# Mutating an antibody Fv against a Pseudomonas DUF6482 protein

The most distinctive residue of this site was a glutamate at the end of a strand, just before a pair of glycines, held between the antibody's heavy and light chains. The target was a DUF6482 family protein from Pseudomonas aeruginosa, possibly just one domain of it. All structures and binding outcomes here were computed, and none came from an assay.

Target: MNMQDLAGRVQAGHIDALHLVSLEGGIYVLEAQMGGRAYPVEDDLGQPVSLRSVEHARQVLRGLDRVPVSLVS

Starting Fv: VH: QVQLVQSGAEVKKPGSSVKVSCKASGGIFSKGLISWVRQAPGQGLEWMGGILLFNDTTNYAQKFQGRVTITADESTSTAYMELSSLRSEDTAVYYCARHEYYRDGTGSLYWGRGTLVTVSS VL: DIQMTQSPSTLSASVGDRVTITCRASEGIYNILAWYQQKPGKAPKLLIYKASSLQSGVPSRFSGSRSGTEFTLTISSLQPDDFATYYCQQKFSESSTFGGGTKVEIK

Predicted starting complex, target first:
């Protein structure tokens, strides 16, 4: 799902959590947890949204604060 | 199925540079992260750095910052690790490893066979 | 850099033994730790990711656990194929680090 779809689904209460999935070397990709399944979050070019820290995640995810964010590997 | 083919063994003199290649086949090249790990003879594994392939984001181990450059060429599906100012203690097997995401979330990791770099006078 | 203190450095064991290997991180890394097996002349093989998740194709006798900054790899009943060197790796920080390794040898 893209960032706009994510925002709409968060507002609708469909998203259980956001996961920062660790690749390696402090590089994380974003996944949305919905209905017991993981969905990659992508930008407008179909590329994974990548994040470097929890602080970076908070900046990117402003307005989505009602959903917990967890670090996973 | 991803396969990683590394360039052949090299013998280098102190003070020179080495550039090791890692060609990926299978999968979608831009949808992964390639990292570089070395192992000196009889020693443990040492992480050097990695590159996120779709936007060329790089991170380097503090020990190698300033000496290592990791790059990628999408047109040839090849990543490179260049280590400069070589010393004898840089003698090691250099591995590339590829994280592939979007395959059931996580856990897909492929390794090259390693490239021996020997630094001697 | 986050230091990973791995112990023991060498372990002698017999087939059928329960083997425990420990890594301690110098600071918090959540569960962002992997365990690898390496045999001589071969690349490392991923066993455990997320501290406790078993990689596909890895035998169920391997397990991982976490207590705070202490991480444990356990082999419940050692098999002949398990004599190898084991490494932990933290993947949390921008400068990833490995533990020093544990060589598991025949007693």

Numbering is sequential along each chain. That glutamate, target E24, began hydrogen-bonded to heavy-chain S35, W47 and H99 and light-chain Q89. Beside it, target L23 and I27 offered a greasy surface to heavy-chain L33. Each variant was built on the baseline, meaning the best design so far.

## Heavy-chain D104F and light-chain F92Y/S93N

Versus the starting Fv, this variant was predicted to bind better, and it became the baseline. Heavy-chain F104 grazed target E31, where the aspartate had made no steady contact. Light-chain positions 92 and 93 kept their backbone hydrogen bonds to target Y28 and G26, and light-chain S96 gained one to the target G25 backbone. Removing an acid near E31 may have helped, but no mutation was isolated.

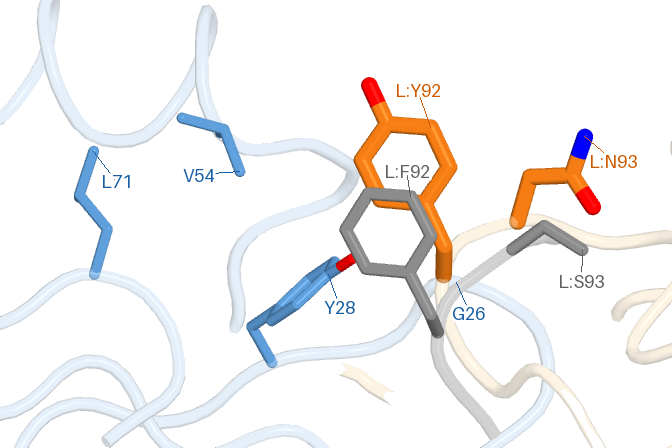
Light-chain F92Y/S93N by target G26, Y28, V54 and L71, with old side chains gray, new ones orange and target residues blue. The close-ups each come from a single predicted structure, whose polar contacts are dashed; the description keeps to bonds found in a majority of the models.

## Heavy-chain H99V

For predicted binding, H99V was beneficial and was carried forward. The CDR-H3 histidine had hydrogen-bonded to target E24 and the L23 backbone, whereas valine only brushed them. Meanwhile heavy-chain N55 gained a hydrogen bond to target S50, and heavy-chain T57 and N59 settled against target R52 and I27. The smaller residue perhaps let CDR-H2 seat better.

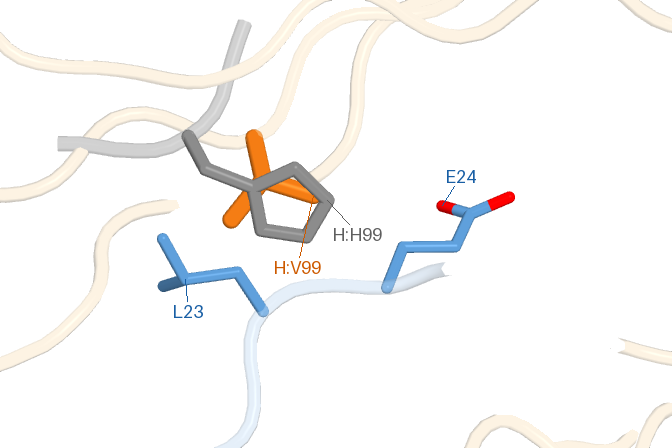
Heavy-chain H99V beside target L23 and E24.

## Heavy-chain L33W/Y101F and light-chain Y92L/E94V

The computed call on this set was worse binding. Heavy-chain W33 added a hydrogen bond to the target L23 backbone, but heavy-chain F101 lacked the hydroxyl that had bonded to target E31. Light-chain L92 lost the tyrosine's contact with target V54, and the recent CDR-H2 gains vanished. Any of these losses could have contributed.

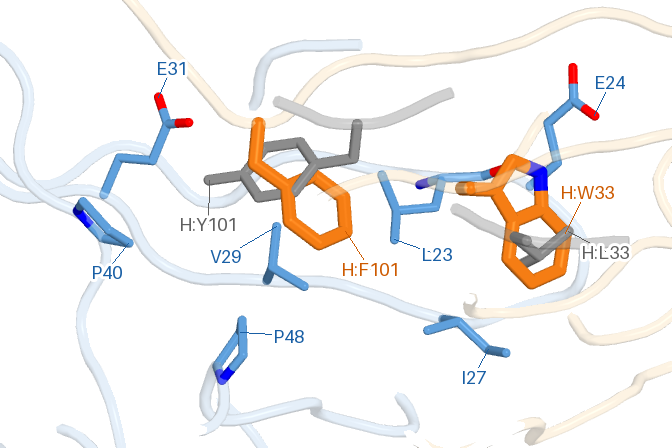
Heavy-chain L33W/Y101F among target L23, I27, V29 and E31.

## Light-chain Y30D

Modelling Y30D suggested better binding, so it joined the baseline. This CDR-L1 position lay against target L71 before and after. Light-chain I32 newly reached target V72, and heavy-chain V99 closed onto target L23. Aspartate is no natural partner for leucine, so shedding bulk may have improved the surrounding fit.

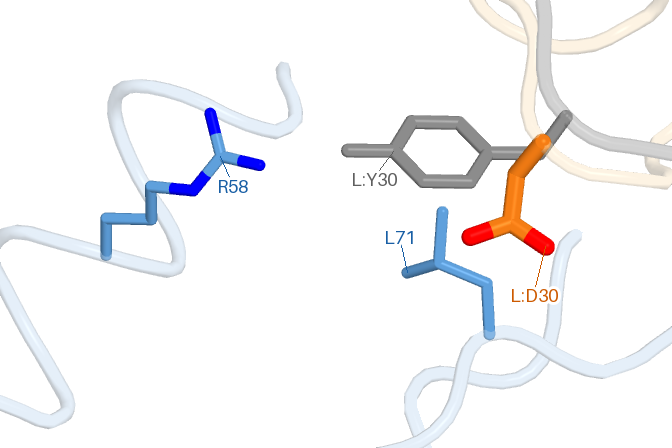
Light-chain Y30D with target R58 and L71.

## Heavy-chain N55D/T58A/F104Y and light-chain N93S

Here the prediction was that binding went sharply down. Heavy-chain D55 kept the bond to target S50 and added a salt bridge to target R52, while heavy-chain Y104 rested on target A38. However, heavy-chain A58 lost a backbone hydrogen bond to R52, and light-chain S96 lost its bond to target G25. These mixed changes did not readily explain so large a drop.

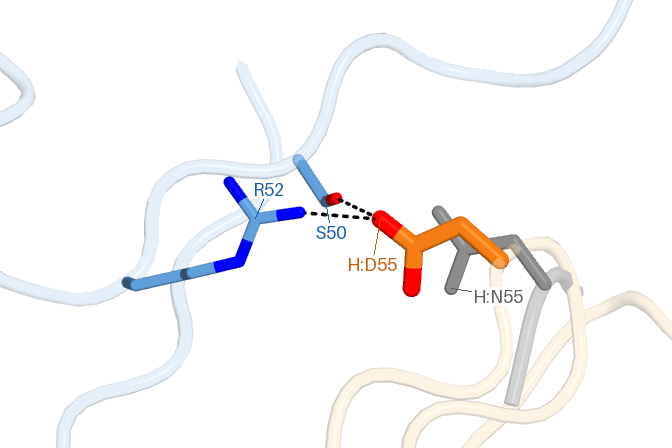
Heavy-chain N55D next to target S50 and R52.

## Heavy-chain L33F/Y101F and light-chain E94L

Against the baseline, this variant was expected to bind far worse, and it could not be placed reliably on the target. Heavy-chain L33 had fitted against target L23 and I27, where a rigid ring may have been too bulky. Heavy-chain Y101F again removed the hydroxyl serving target E31. Light-chain E94 had only skimmed the target's glycine turn.

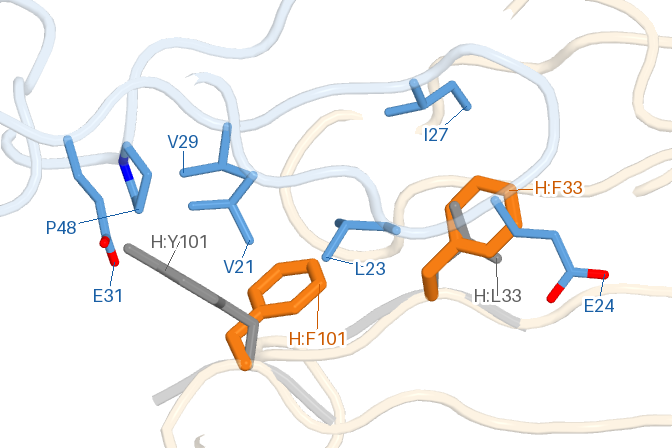
Heavy-chain L33F/Y101F, laid onto the earlier design's pose, near target L23, I27, V29 and E31.

## Heavy-chain L33F/N55L and light-chain Y49G/K50R

For modelled binding, this combination was strongly detrimental, leaving no trustworthy complex to inspect. Besides altering the contact with target L23 and I27, it replaced heavy-chain N55 with a side chain unable to hydrogen-bond to target S50. Both light-chain residues had lightly touched the target's end at S73. The culprit remained unresolved.

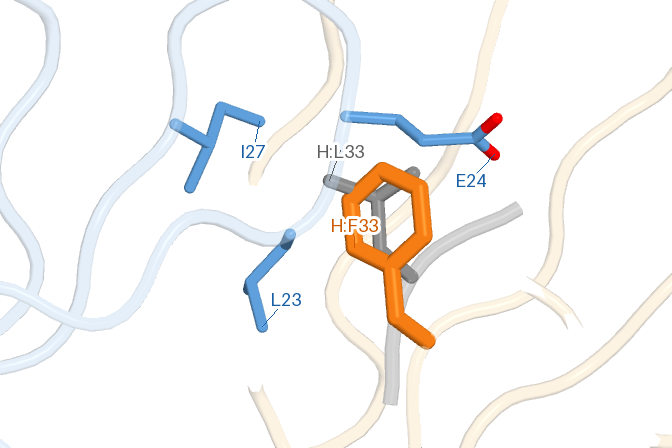
Heavy-chain L33F by target L23, E24 and I27.

## Heavy-chain N55D/T58A and light-chain S96A

The call here was far worse predicted binding, with an uncertain binding mode. Light-chain S96A deleted the hydroxyl that had bonded to the target G25 backbone. Heavy-chain N55 and T58 had bonded to target S50 and R52. N55D/T58A had now appeared in two heavy losses, which cast suspicion on the pair without separating them.

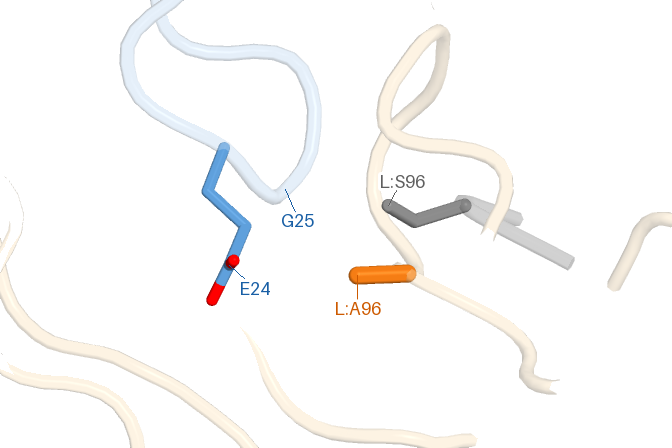
Light-chain S96A beside target E24 and G25.

## Heavy-chain L33G/T58S and light-chain Y49K/K91D

Modelling these mutations suggested much poorer binding and gave no dependable placement. Light-chain K91 had lain against target E24 and made a backbone hydrogen bond to target S22. Aspartate there would put like charges together, a plausible penalty. Heavy-chain L33G also stripped away the side chain covering target L23 and I27.

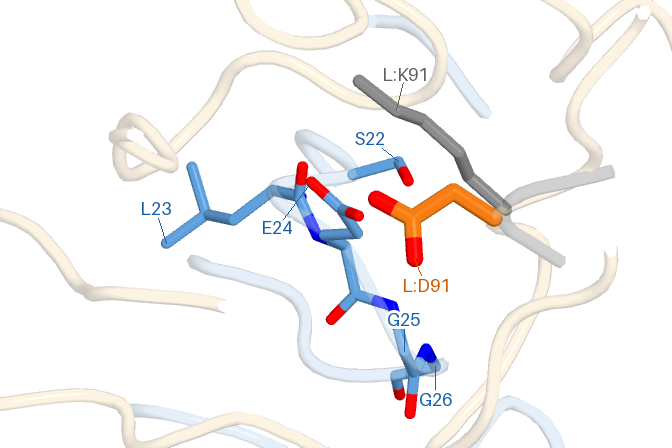
Light-chain K91D, laid onto the earlier design's pose, near target S22, E24 and G26.

## Heavy-chain N59H and light-chain K50V/Y92M

The forecast for this variant had binding well down. Heavy-chain N59 had hydrogen-bonded to the target G25 backbone and to R52, but histidine kept only the contact with target I27. Light-chain M92 gave up target V54 and L71, and heavy-chain Y101 lost its bond to target E31. New packing of light-chain V50 against target L71 and V72 apparently could not compensate.

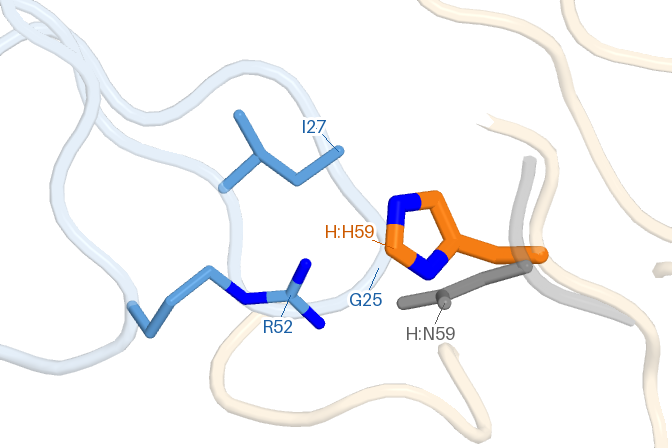
Heavy-chain N59H with target G25, I27 and R52, the old binder laid onto the new pose.

## Heavy-chain N59M

Compared with the baseline, N59M was predicted to bind worse. Like histidine, methionine still touched target I27 but lost the hydrogen bonds to target G25 and R52. With this position isolated, the likely lesson was that the exposed backbone there suited asparagine's small amide, which both donates and accepts hydrogen bonds.

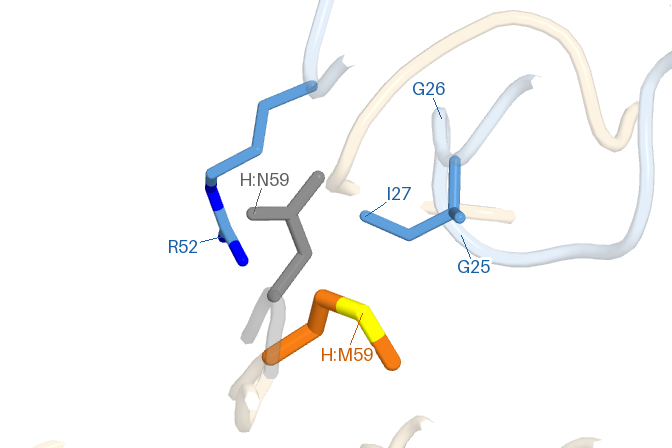
Heavy-chain N59M near target G25, G26, I27 and R52.

## Light-chain I32K/Y92F/N93S

For expected binding, this trio was highly detrimental, and the complex could not be modelled with confidence. I32 had nestled against target S22, L71 and V72, a mostly nonpolar spot ill suited to a charge. The other mutations restored starting residues that had been compatible with docking, so I32K was the main suspect, though unproven.

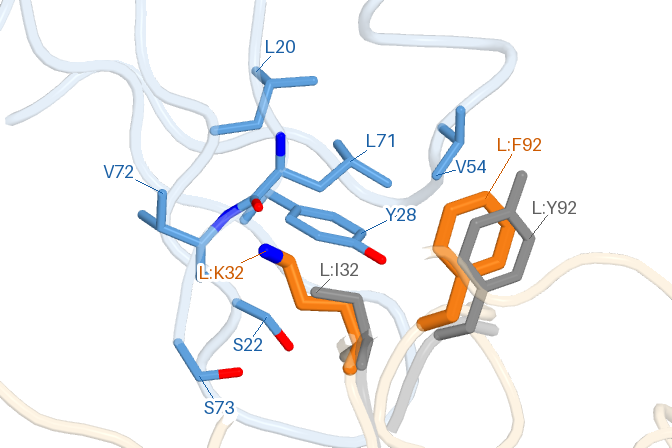
Light-chain I32K/Y92F, laid onto the earlier design's pose, near target S22, Y28, V54, L71 and V72.

## Heavy-chain G107S

G107S drew a call of better predicted binding and entered the baseline. Neither residue touched the target steadily, but heavy-chain Y101 traded contact with target P48 for V21. Serine may have restrained CDR-H3, although the contacts alone did not explain the gain.

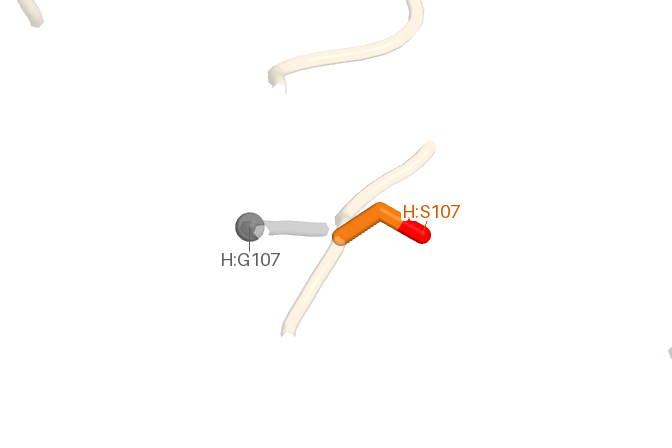
Heavy-chain G107S, with no target residue close enough to draw.

## Heavy-chain Y101F

Modelling Y101F alone suggested poorer binding. The ring stayed against target L23 and V29, but lost target V21 and both its contact and hydrogen bond with target E31. The hydroxyl probably anchored the ring, consistent with the earlier losses that included this mutation.

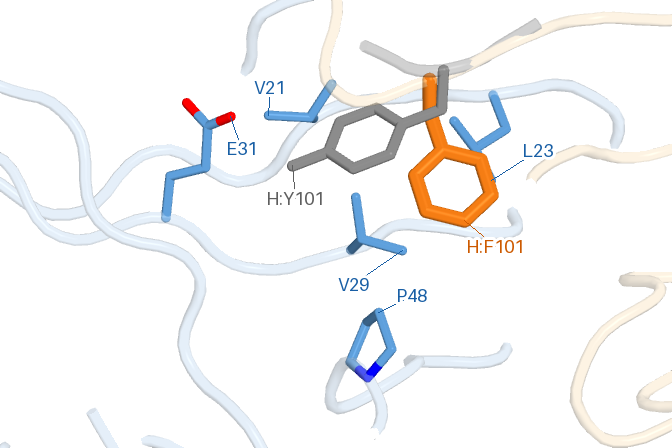
Heavy-chain Y101F among target V21, L23, V29, E31 and P48.

## Heavy-chain T57R

The prediction for T57R put binding steeply down. Threonine had sat against target R52, whereas arginine only grazed target I27, S50 and R52. Heavy-chain N55 lost its bond to S50, and heavy-chain T58 and N59 lost backbone-mediated bonds to R52. A long cation facing another arginine probably dislodged this stretch of CDR-H2.

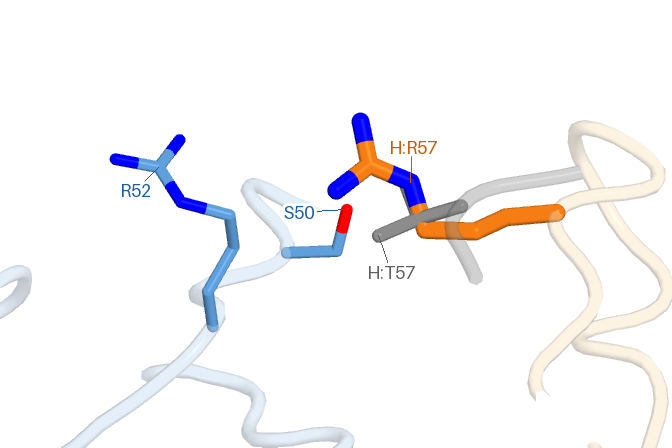
Heavy-chain T57R beside target S50 and R52.

## Heavy-chain F54R

Versus the baseline, F54R was computed to bind worse. Arginine kept the contact with target P48, added target Q47 and hydrogen-bonded to the target G46 backbone. The extra contacts did not account for the decline, but a flat aromatic ring may simply have suited the proline better.

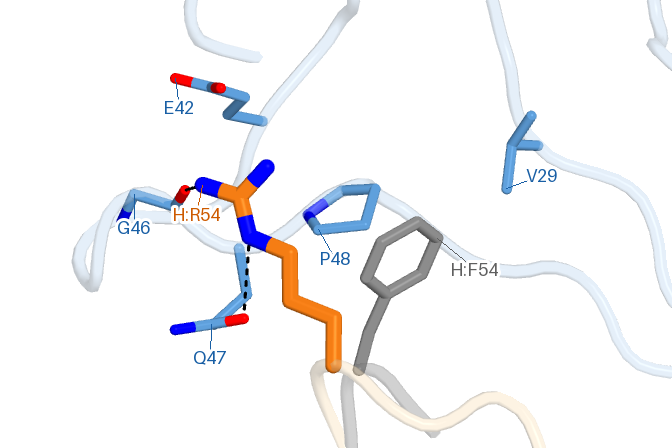
Heavy-chain F54R near target G46, Q47 and P48.

## Heavy-chain T58I/L109H and light-chain N31E/Q55E

For predicted binding, this set was beneficial and was kept. Heavy-chain I58 merely brushed target R52, giving up threonine's backbone hydrogen bond, so that bond appeared dispensable. Heavy-chain H109 came into faint contact with target E24. Light-chain N31E lost a slight touch on target L71, and light-chain position 55 stayed clear of the target. The contacts offered no clear explanation.

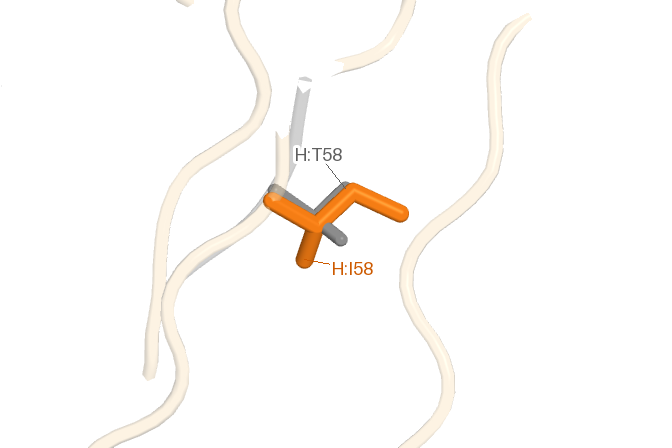
Heavy-chain T58I, with no target residue near enough to show.

## The resulting Fv

That variant was the best overall, with a confidently modelled interface and far better predicted binding than the start. It carried heavy-chain T58I/H99V/D104F/G107S/L109H and light-chain Y30D/N31E/Q55E/F92Y/S93N.

Final Fv: VH: QVQLVQSGAEVKKPGSSVKVSCKASGGIFSKGLISWVRQAPGQGLEWMGGILLFNDTINYAQKFQGRVTITADESTSTAYMELSSLRSEDTAVYYCARVEYYRFGTSSHYWGRGTLVTVSS VL: DIQMTQSPSTLSASVGDRVTITCRASEGIDEILAWYQQKPGKAPKLLIYKASSLESGVPSRFSGSRSGTEFTLTISSLQPDDFATYYCQQKYNESSTFGGGTKVEIK

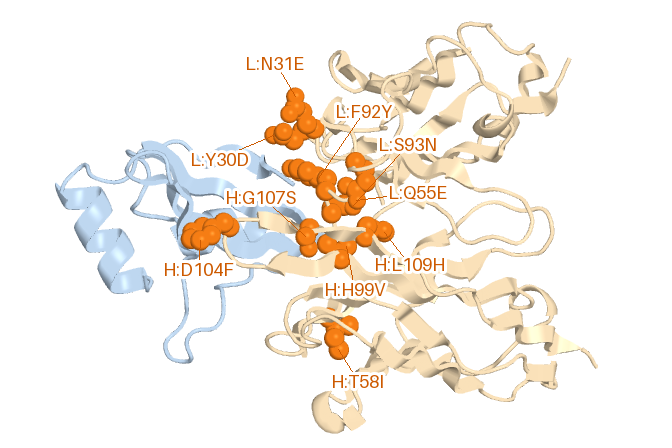
The whole final complex, target pale blue and binder pale orange, with side chains that differ from the start as orange spheres.

## What this target wanted

The predictions favored a polar pocket for target E24, formed by heavy-chain S35 and W47 and light-chain Q89, with light-chain K91 alongside. Heavy-chain position 99 did better as a small valine. The target's glycine turn was held through its backbone by heavy-chain N59 and light-chain K91, N93 and S96.

Around that centre, the favored designs covered target L23 and I27 with heavy-chain L33, target L71 with light-chain I32 and Y92, and target P48 with heavy-chain F54. Heavy-chain Y101 suited a spot calling for both a ring, against target L23 and V29, and a hydroxyl for target E31. Target S50 and R52 were best met by compact, neutral, polar residues at heavy-chain 55, 57 and 59.

The clearest things to avoid were arginine at heavy-chain 57 or 54, and losing the heavy-chain N59 amide or Y101 hydroxyl. Resizing heavy-chain L33, placing an acid at heavy-chain 55 or light-chain 91, and charging light-chain 32 were also disfavored in the predictions, though only in combination with other mutations.